# Substitutions in a nanobody directed at a bacterial KTSC domain-containing protein

Target, a KTSC domain-containing protein from bacteria: MEVYMNLGRGSGVAAYEIGQGAITVQFKDGAMYLYNNQSAGQANIIEMQRLARAGQGLNSFISRVVRKAYAEKLR

Starting nanobody, numbered sequentially rather than by an antibody scheme: QVQLVESGGGLVQVGGSLRLSCVVSGSISSIYSTGWYRQAPGKRREMVADIFSSGMTDYAGSVKGRFTISRDNAKKTSYLQMNNVKPEDTGVYYCRLITARVYWGQGTQVTVSS

Computed backbone of the complex, before any changes:
Amino acid sequence: MEVYMNLGRGSGVAAYEIGQGAITVQFKDGAMYLYNNQSAGQANIIEMQRLARAGQGLNSFISRVVRKAYAEKLR
Amino acid sequence: QVQLVESGGGLVQVGGSLRLSCVVSGSISSIYSTGWYRQAPGKRREMVADIFSSGMTDYAGSVKGRFTISRDNAKKTSYLQMNNVKPEDTGVYYCRLITARVYWGQGTQVTVSS
Repeated sequence: MEVYMNLGRGSGVAAYEIGQGAITVQFKDGAMYLYNNQSAGQANIIEMQRLARAGQGLNSFISRVVRKAYAEKLR
Repeated sequence: QVQLVESGGGLVQVGGSLRLSCVVSGSISSIYSTGWYRQAPGKRREMVADIFSSGMTDYAGSVKGRFTISRDNAKKTSYLQMNNVKPEDTGVYYCRLITARVYWGQGTQVTVSS
């Protein structure tokens, strides 16, 4: 897991881990979700990975575009 | 194709120690996380410990200071060192692997006796 920089302030995302065709996202409430190409689509996974590395916009993108398209709730 | 093989479970006396191992076989990404989860009779499966690809660890409060998770990337193996075990540590312990998918082992029984 890497700490999400949260440059936009107020994000509910705490940390992330980028994998091949996948991203795991941990939220500040402790919930953790795995997203992958199969659950969210390749275009969305690529964008999530980009936003995670940028430290801005990831939570908004999840809330508006990806929504509930996680592969598994881990925690 | 990916398989998790757990070992090291069994009987252990209160206050004793036990080491669980989880060996990953098959082709996986070089970036992965592993964890140990447990389920006691009549209870839900609960997180015990996680070790992430970065090497960062996280523990359930009930095991902090007693259990240690570690990983040998060359052997694709994770370990759970259980020290000072208590009766409430009794249960089935499952290895979990996270890549682009989630994999579970079959579980290994740990029984703490007085």

All structures and changes in binding described here are computed predictions, not laboratory measurements.

Mutant 1. Relative to the starting design, which is the current lead, Ser54Thr, Arg101Ser and Val102Gly together make the predicted interaction much weaker. In the lead, Ser54 in CDR2 hydrogen-bonds to the backbone of the target's Met1. In CDR3, Val102 rests against the target's Glu72, while Arg101 only grazes its Leu34. The mutant has no reliable modelled position on the target. Glycine removes a packing side chain and adds flexibility, which could be costly, but the three effects cannot be separated.

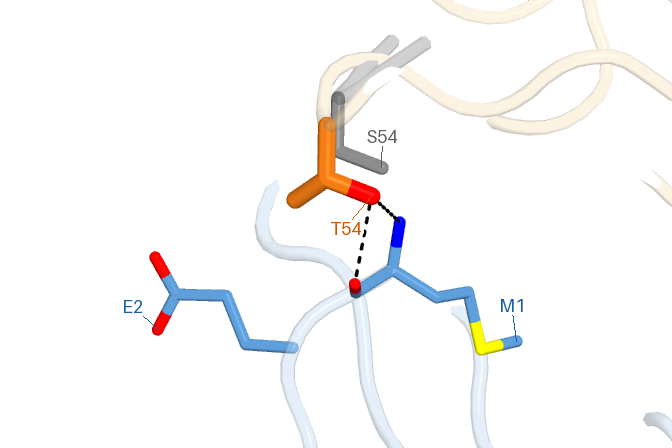
Ser54Thr beside target residues Met1 and Glu2, with the old side chain gray, the new one orange and the target's residues blue. Dashes in these pictures mark polar contacts in a single prediction; some don't hold up in repeat predictions, and the text doesn't count them.

Mutant 2. With Phe52Leu, Ser54Leu and Arg96Val, predicted affinity is severely compromised. The lead's Phe52, in CDR2, lies against the target's Met1 and Met32, and Arg96, in CDR3, both contacts the target's Leu74 and hydrogen-bonds to its backbone. No credible complex emerges for the mutant. Leucine and valine side chains cannot supply the hydrogen bonds of Ser54 and Arg96, and position 52 loses its ring, so any of the three could be responsible.

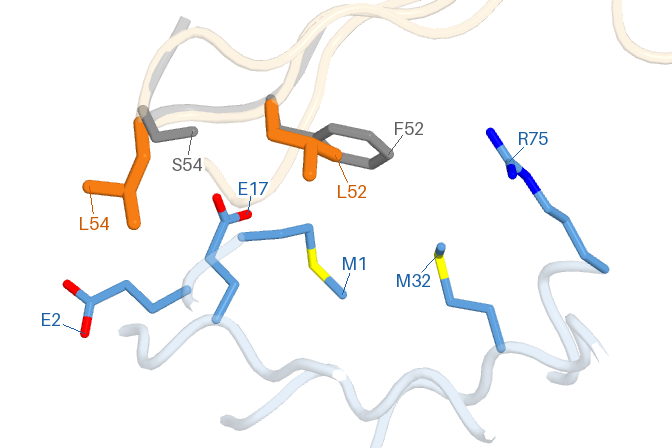
Phe52Leu and Ser54Leu with target residues Met1, Glu17 and Met32.

Mutant 3. If Asp58Ser is introduced, binding is expected to weaken sharply. Asp58, in CDR2, sits against the target's Arg75 and forms a salt bridge with it. Serine is shorter and uncharged, and with it the nanobody's placement becomes uncertain. As the only substitution, it suggests that pairing an acid with Arg75 matters.

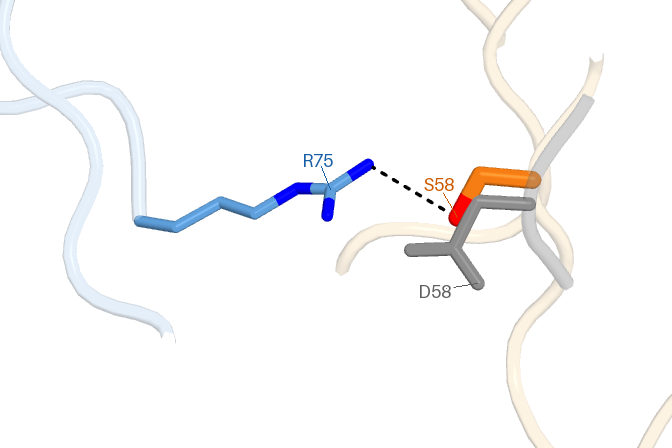
Asp58Ser next to the target's Arg75.

Mutant 4. Compared with the current lead, Phe52His, Ser53Lys and Asp58Thr give a far weaker predicted interaction. The lead's Ser53, in CDR2, hydrogen-bonds to the target's Glu17 through both backbone and side chain. Lysine might seem a natural partner for glutamate, but it is much longer than serine, and no dependable binding mode is found. The mutant also puts a more polar ring by the target's methionines and removes the acid at 58, so lysine cannot be singled out.

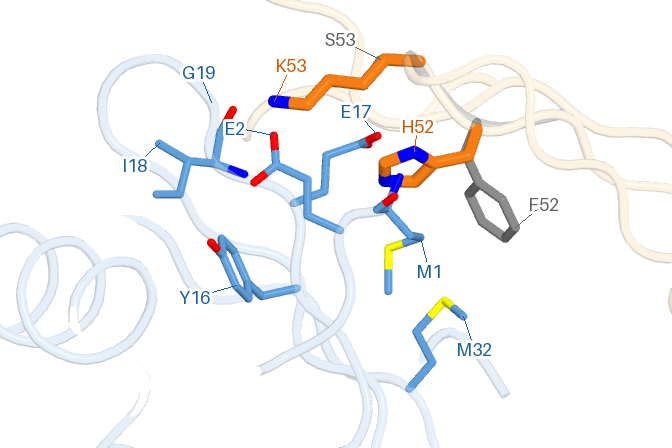
Phe52His and Ser53Lys near target residues Met1, Glu17 and Met32.

Mutant 5. For Ser33Asn, Asp50Glu and Arg96Asp, modelled affinity is heavily compromised. In the lead, Ser33 in CDR1 hydrogen-bonds to the target's Glu17, and Asp50 in CDR2 makes another salt bridge to its Arg75. The mutant cannot be placed with confidence. Its first two substitutions stay polar but alter the reach of the side chain. The third is more drastic, since aspartate cannot donate arginine's hydrogen bond to the target's Leu74 backbone, though its share of the loss is unknown.

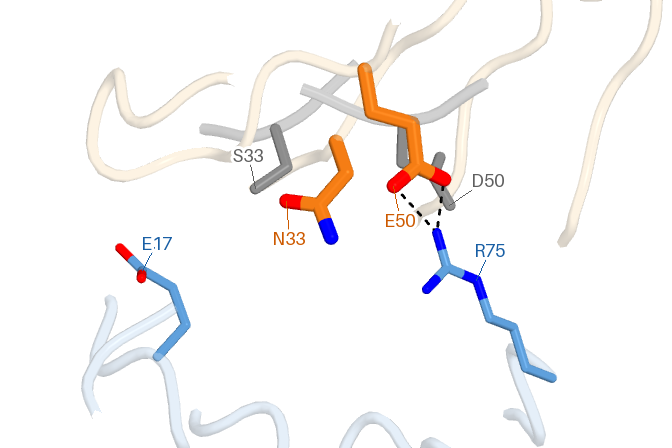
Ser33Asn and Asp50Glu with the target's Glu17 and Arg75.

Mutant 6. If Thr99Ser is made in CDR3, predicted binding falls steeply. Thr99 only brushes the target's Ala22 and Leu34, yet removing its methyl group leaves no trustworthy complex. The contacts do not explain a loss of this size.

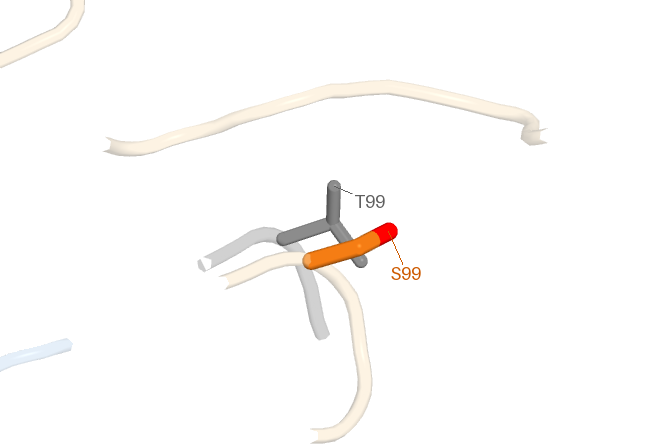
Thr99Ser, with no target residue close enough to be drawn.

Mutant 7. Against the current lead, Phe52Tyr, Ser53Leu and Met56Val make the computed interaction much weaker. All are in CDR2, where the lead's Met56 joins Phe52 in covering the target's Met1. The mutant's position is unresolved. Plausible causes include a new hydroxyl beside the methionines, the loss of the serine hydroxyl that meets the target's Glu17, and valine's shorter reach.

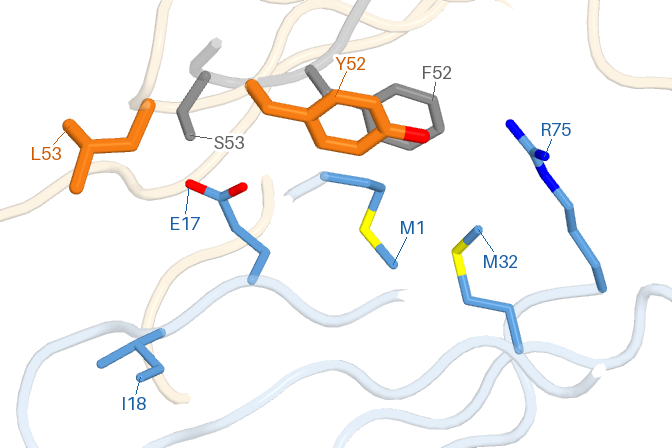
Phe52Tyr and Ser53Leu near target residues Met1, Glu17 and Met32.

Mutant 8. Under Arg96Tyr, predicted affinity is badly compromised. No convincing complex replaces the one in which Arg96 packs against the target's Leu74 and bonds to its backbone. Tyrosine can also pack and donate a hydrogen bond, so the inference is that arginine's long, flexible shape or its charge matters. That would also fit the earlier mutants carrying valine or aspartate here.

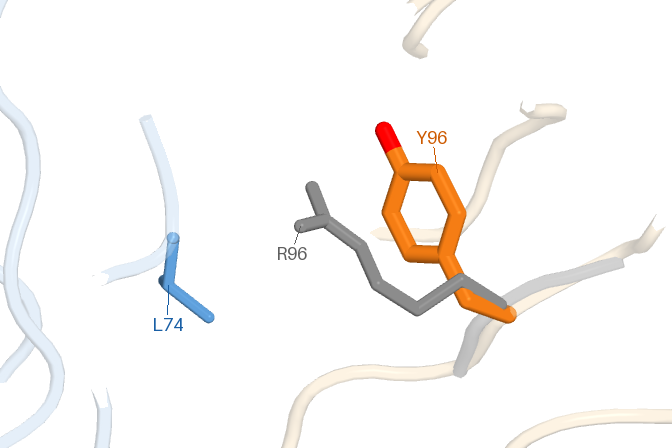
Arg96Tyr beside the target's Leu74.

Mutant 9. If Ile31Val, Phe52Leu and Asp58Ile are introduced, binding is predicted to drop greatly. The lead's Ile31, in CDR1, has only marginal contact with the target's Ile18. The other substitutions remove the ring by the target's methionines and a salt bridge to its Arg75, and the modelled placement is again unreliable. Given mutant 3, losing Asp58 may be enough. The starting design remains the lead.

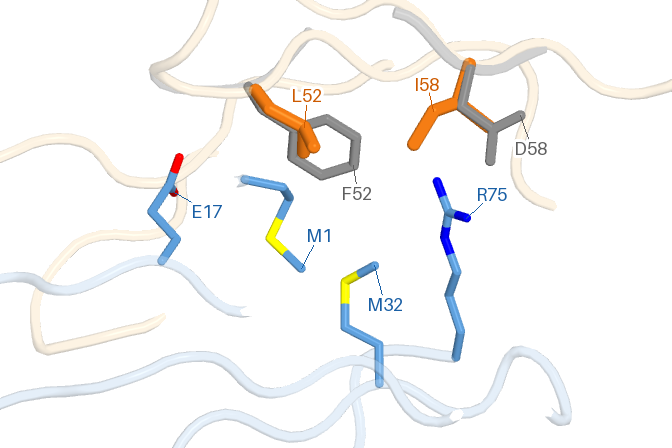
Phe52Leu and Asp58Ile with target residues Met1, Met32 and Arg75.

Mutant 10. Relative to the current lead, Tyr32Phe, Ile98Val and Thr99Ser make the predicted interaction stronger. Tyr32, in CDR1, has no consistent target contact, whereas Phe32 settles against the target's Glu17, Ile18, Gly19, Ala22, Thr24 and Leu34. In CDR3, Val98 keeps isoleucine's contact with the target's Leu74 but gives up Leu34, which Ser99 only skims. The binder's Ser30 gains a hydrogen bond to the target's Gln20 backbone, while the bonds from Ser33 and the Ser53 backbone to Glu17, and from Ser54 to Met1, disappear. The new aromatic packing may outweigh those losses, although this mutant does not isolate it. All three substitutions are carried forward, including Thr99Ser, which fares poorly alone.

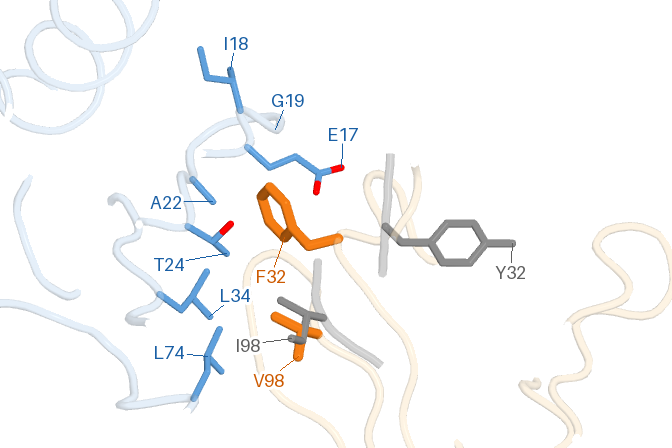
Tyr32Phe and Ile98Val with target residues Glu17, Ile18, Gly19, Ala22, Thr24, Leu34 and Leu74.

Mutant 11. With Arg101Ser, predicted affinity is essentially unaltered. Both side chains merely graze the target's Leu34, so this CDR3 position seems to contribute little. That hints that the other substitutions account for mutant 1, although the background differs. The lead keeps Arg101.

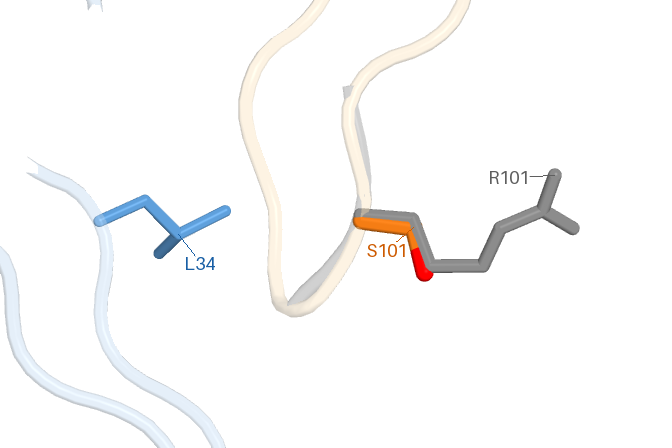
Arg101Ser near the target's Leu34.

Mutant 12. If Phe32Tyr is introduced, binding is expected to weaken greatly. The lead's broad contact between Phe32 and the target patch around Gly19 and Ala22 gives way to an uncertain placement. Only a hydroxyl has been added, which suggests that the site suits an unadorned, nonpolar ring and that Phe32 is central to the gain in mutant 10. Phenylalanine stays.

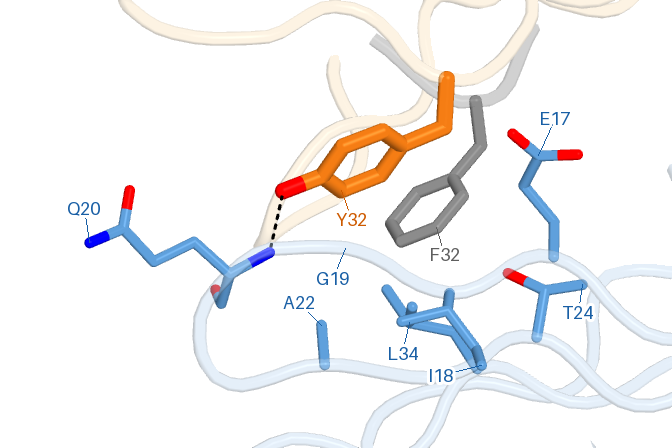
Phe32Tyr among target residues Glu17, Ile18, Gly19, Ala22, Thr24 and Leu34.

Mutant 13. Compared with the current lead, Ser30His makes the modelled interaction stronger. Ser30, in CDR1, hydrogen-bonds to the backbone of the target's Gln20. Histidine instead bonds to the target's Glu17 and leans on its Gly19. The imidazole probably helps by combining a polar group with a flat surface, well suited to a glycine whose backbone has no side chain shielding it. This mutant becomes the lead.

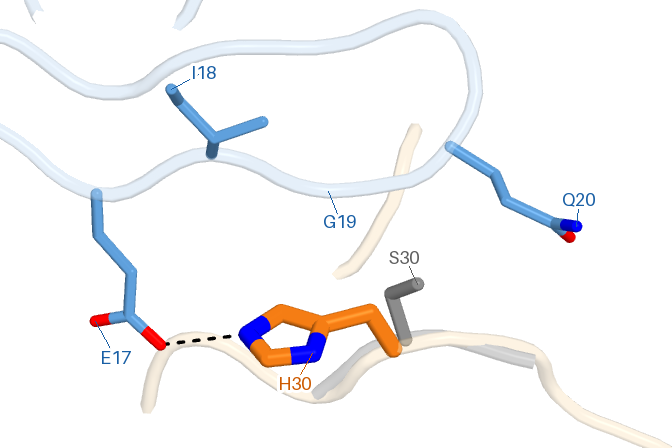
Ser30His with the target's Glu17, Gly19 and Gln20.

Mutant 14. For Ser29Pro, His30Lys and Arg101Ile, computed affinity is compromised. In CDR1, Pro29 loses serine's faint contact with the target's Gln20, and Lys30 keeps neither of histidine's contacts, despite a charge that could complement Glu17. Ile101 stays peripheral. The binder's Phe32 slips off the target's Glu17, Ile18 and Gly19. New contacts from Ile31 to Gly19, the Ser53 backbone to Glu17 and Met56 to Met1 apparently fail to compensate. Proline or lysine may have shifted the loop, and none of these substitutions is kept.

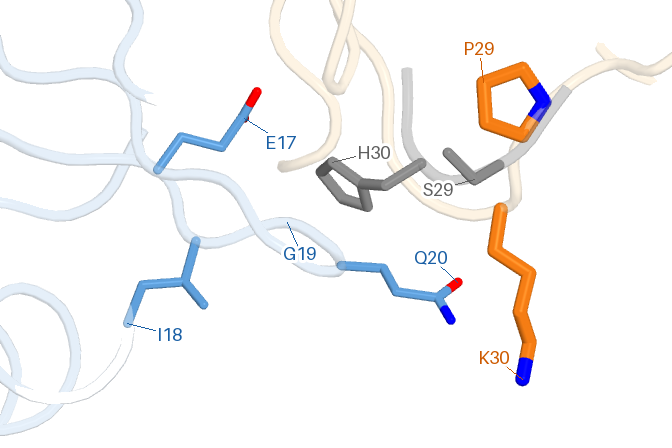
His30Lys and Ser29Pro near target residues Glu17, Gly19 and Gln20.

Mutant 15. If Phe32Tyr is made with His30 now present, predicted binding weakens sharply. This time tyrosine is modelled in the site, where it keeps most of phenylalanine's contacts, loses the target's Leu34 and hydrogen-bonds to the backbone of its Gly19 and Ala22. The contacts alone hardly explain so large a drop. Burying a hydroxyl may cost more than its new bonds repay, and the lead is unchanged.

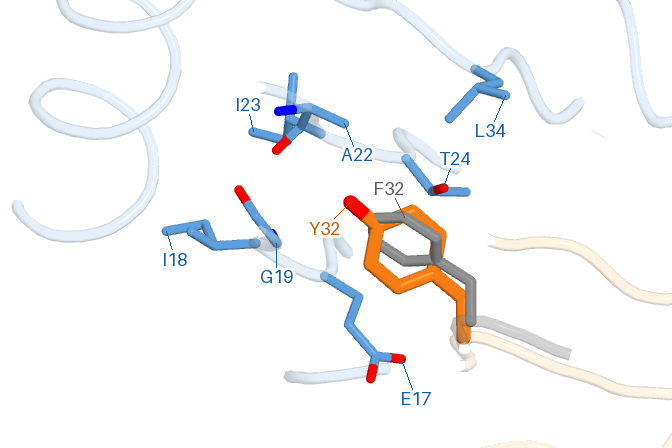
Phe32Tyr with target residues Gly19, Ala22, Thr24 and Leu34.

Mutant 16. Relative to the current lead, Phe32Asn makes the predicted interaction far weaker. Of the patch that phenylalanine covers, asparagine reaches only the target's Glu17. The binder's Asp58 gains packing against the target's Arg75, with no evident rescue. As with tyrosine, a more polar residue seems a poor match here, and this one is also too small to cover the site. It is not kept.

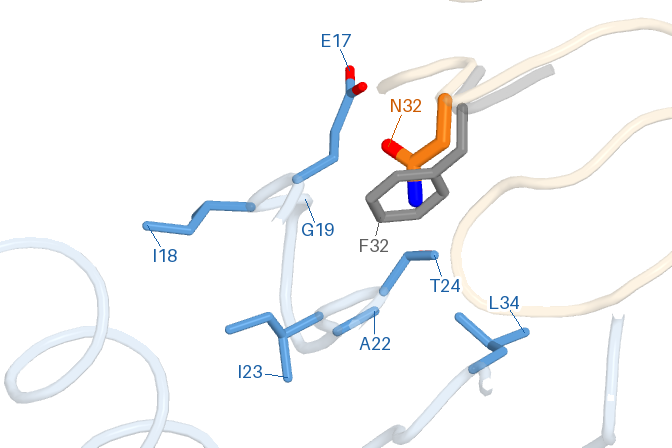
Phe32Asn with target residues Glu17, Ile18, Gly19, Ala22, Thr24 and Leu34.

The best design overall is mutant 13, carrying Ser30His, Tyr32Phe, Ile98Val and Thr99Ser. It is predicted to bind far better than the starting nanobody, though confidence in its modelled interface is only moderate.

Final nanobody: QVQLVESGGGLVQVGGSLRLSCVVSGSISHIFSTGWYRQAPGKRREMVADIFSSGMTDYAGSVKGRFTISRDNAKKTSYLQMNNVKPEDTGVYYCRLVSARVYWGQGTQVTVSS

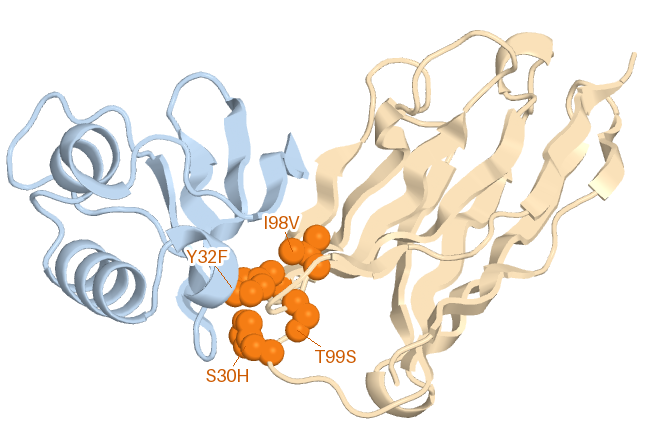
The final complex, with the target pale blue, the binder pale orange and side chains that differ from the start shown as orange spheres.

Against this target, the predictions favor phenylalanine at binder position 32, covering the patch formed by the target's Glu17 to Gly19, Ala22, Thr24 and Leu34. Beside it they favor histidine at 30, which lies on Gly19 and shares Glu17 with the binder's Ser53. The target's Arg75 is met by the acids Asp50 and Asp58 and by framework Met47. Its Leu74 takes backbone hydrogen bonds from Arg96 and framework Tyr37, plus packing from Arg96 and Val98. Arginine is preferred at 96 even though it lies near the like charge of Arg75.

The binder's Phe52 against the target's Met1 and Met32, its Val102 against Glu72 and its Ala100 backbone bond to Asn36 complete the modelled interface, though none is tested alone. Position 101 tolerates serine. The predictions argue most clearly against tyrosine or asparagine at 32, removing the acid at 58 and replacing Arg96. They also caution against judging a substitution by its hydrogen bonds alone, or assuming that it behaves the same in every background.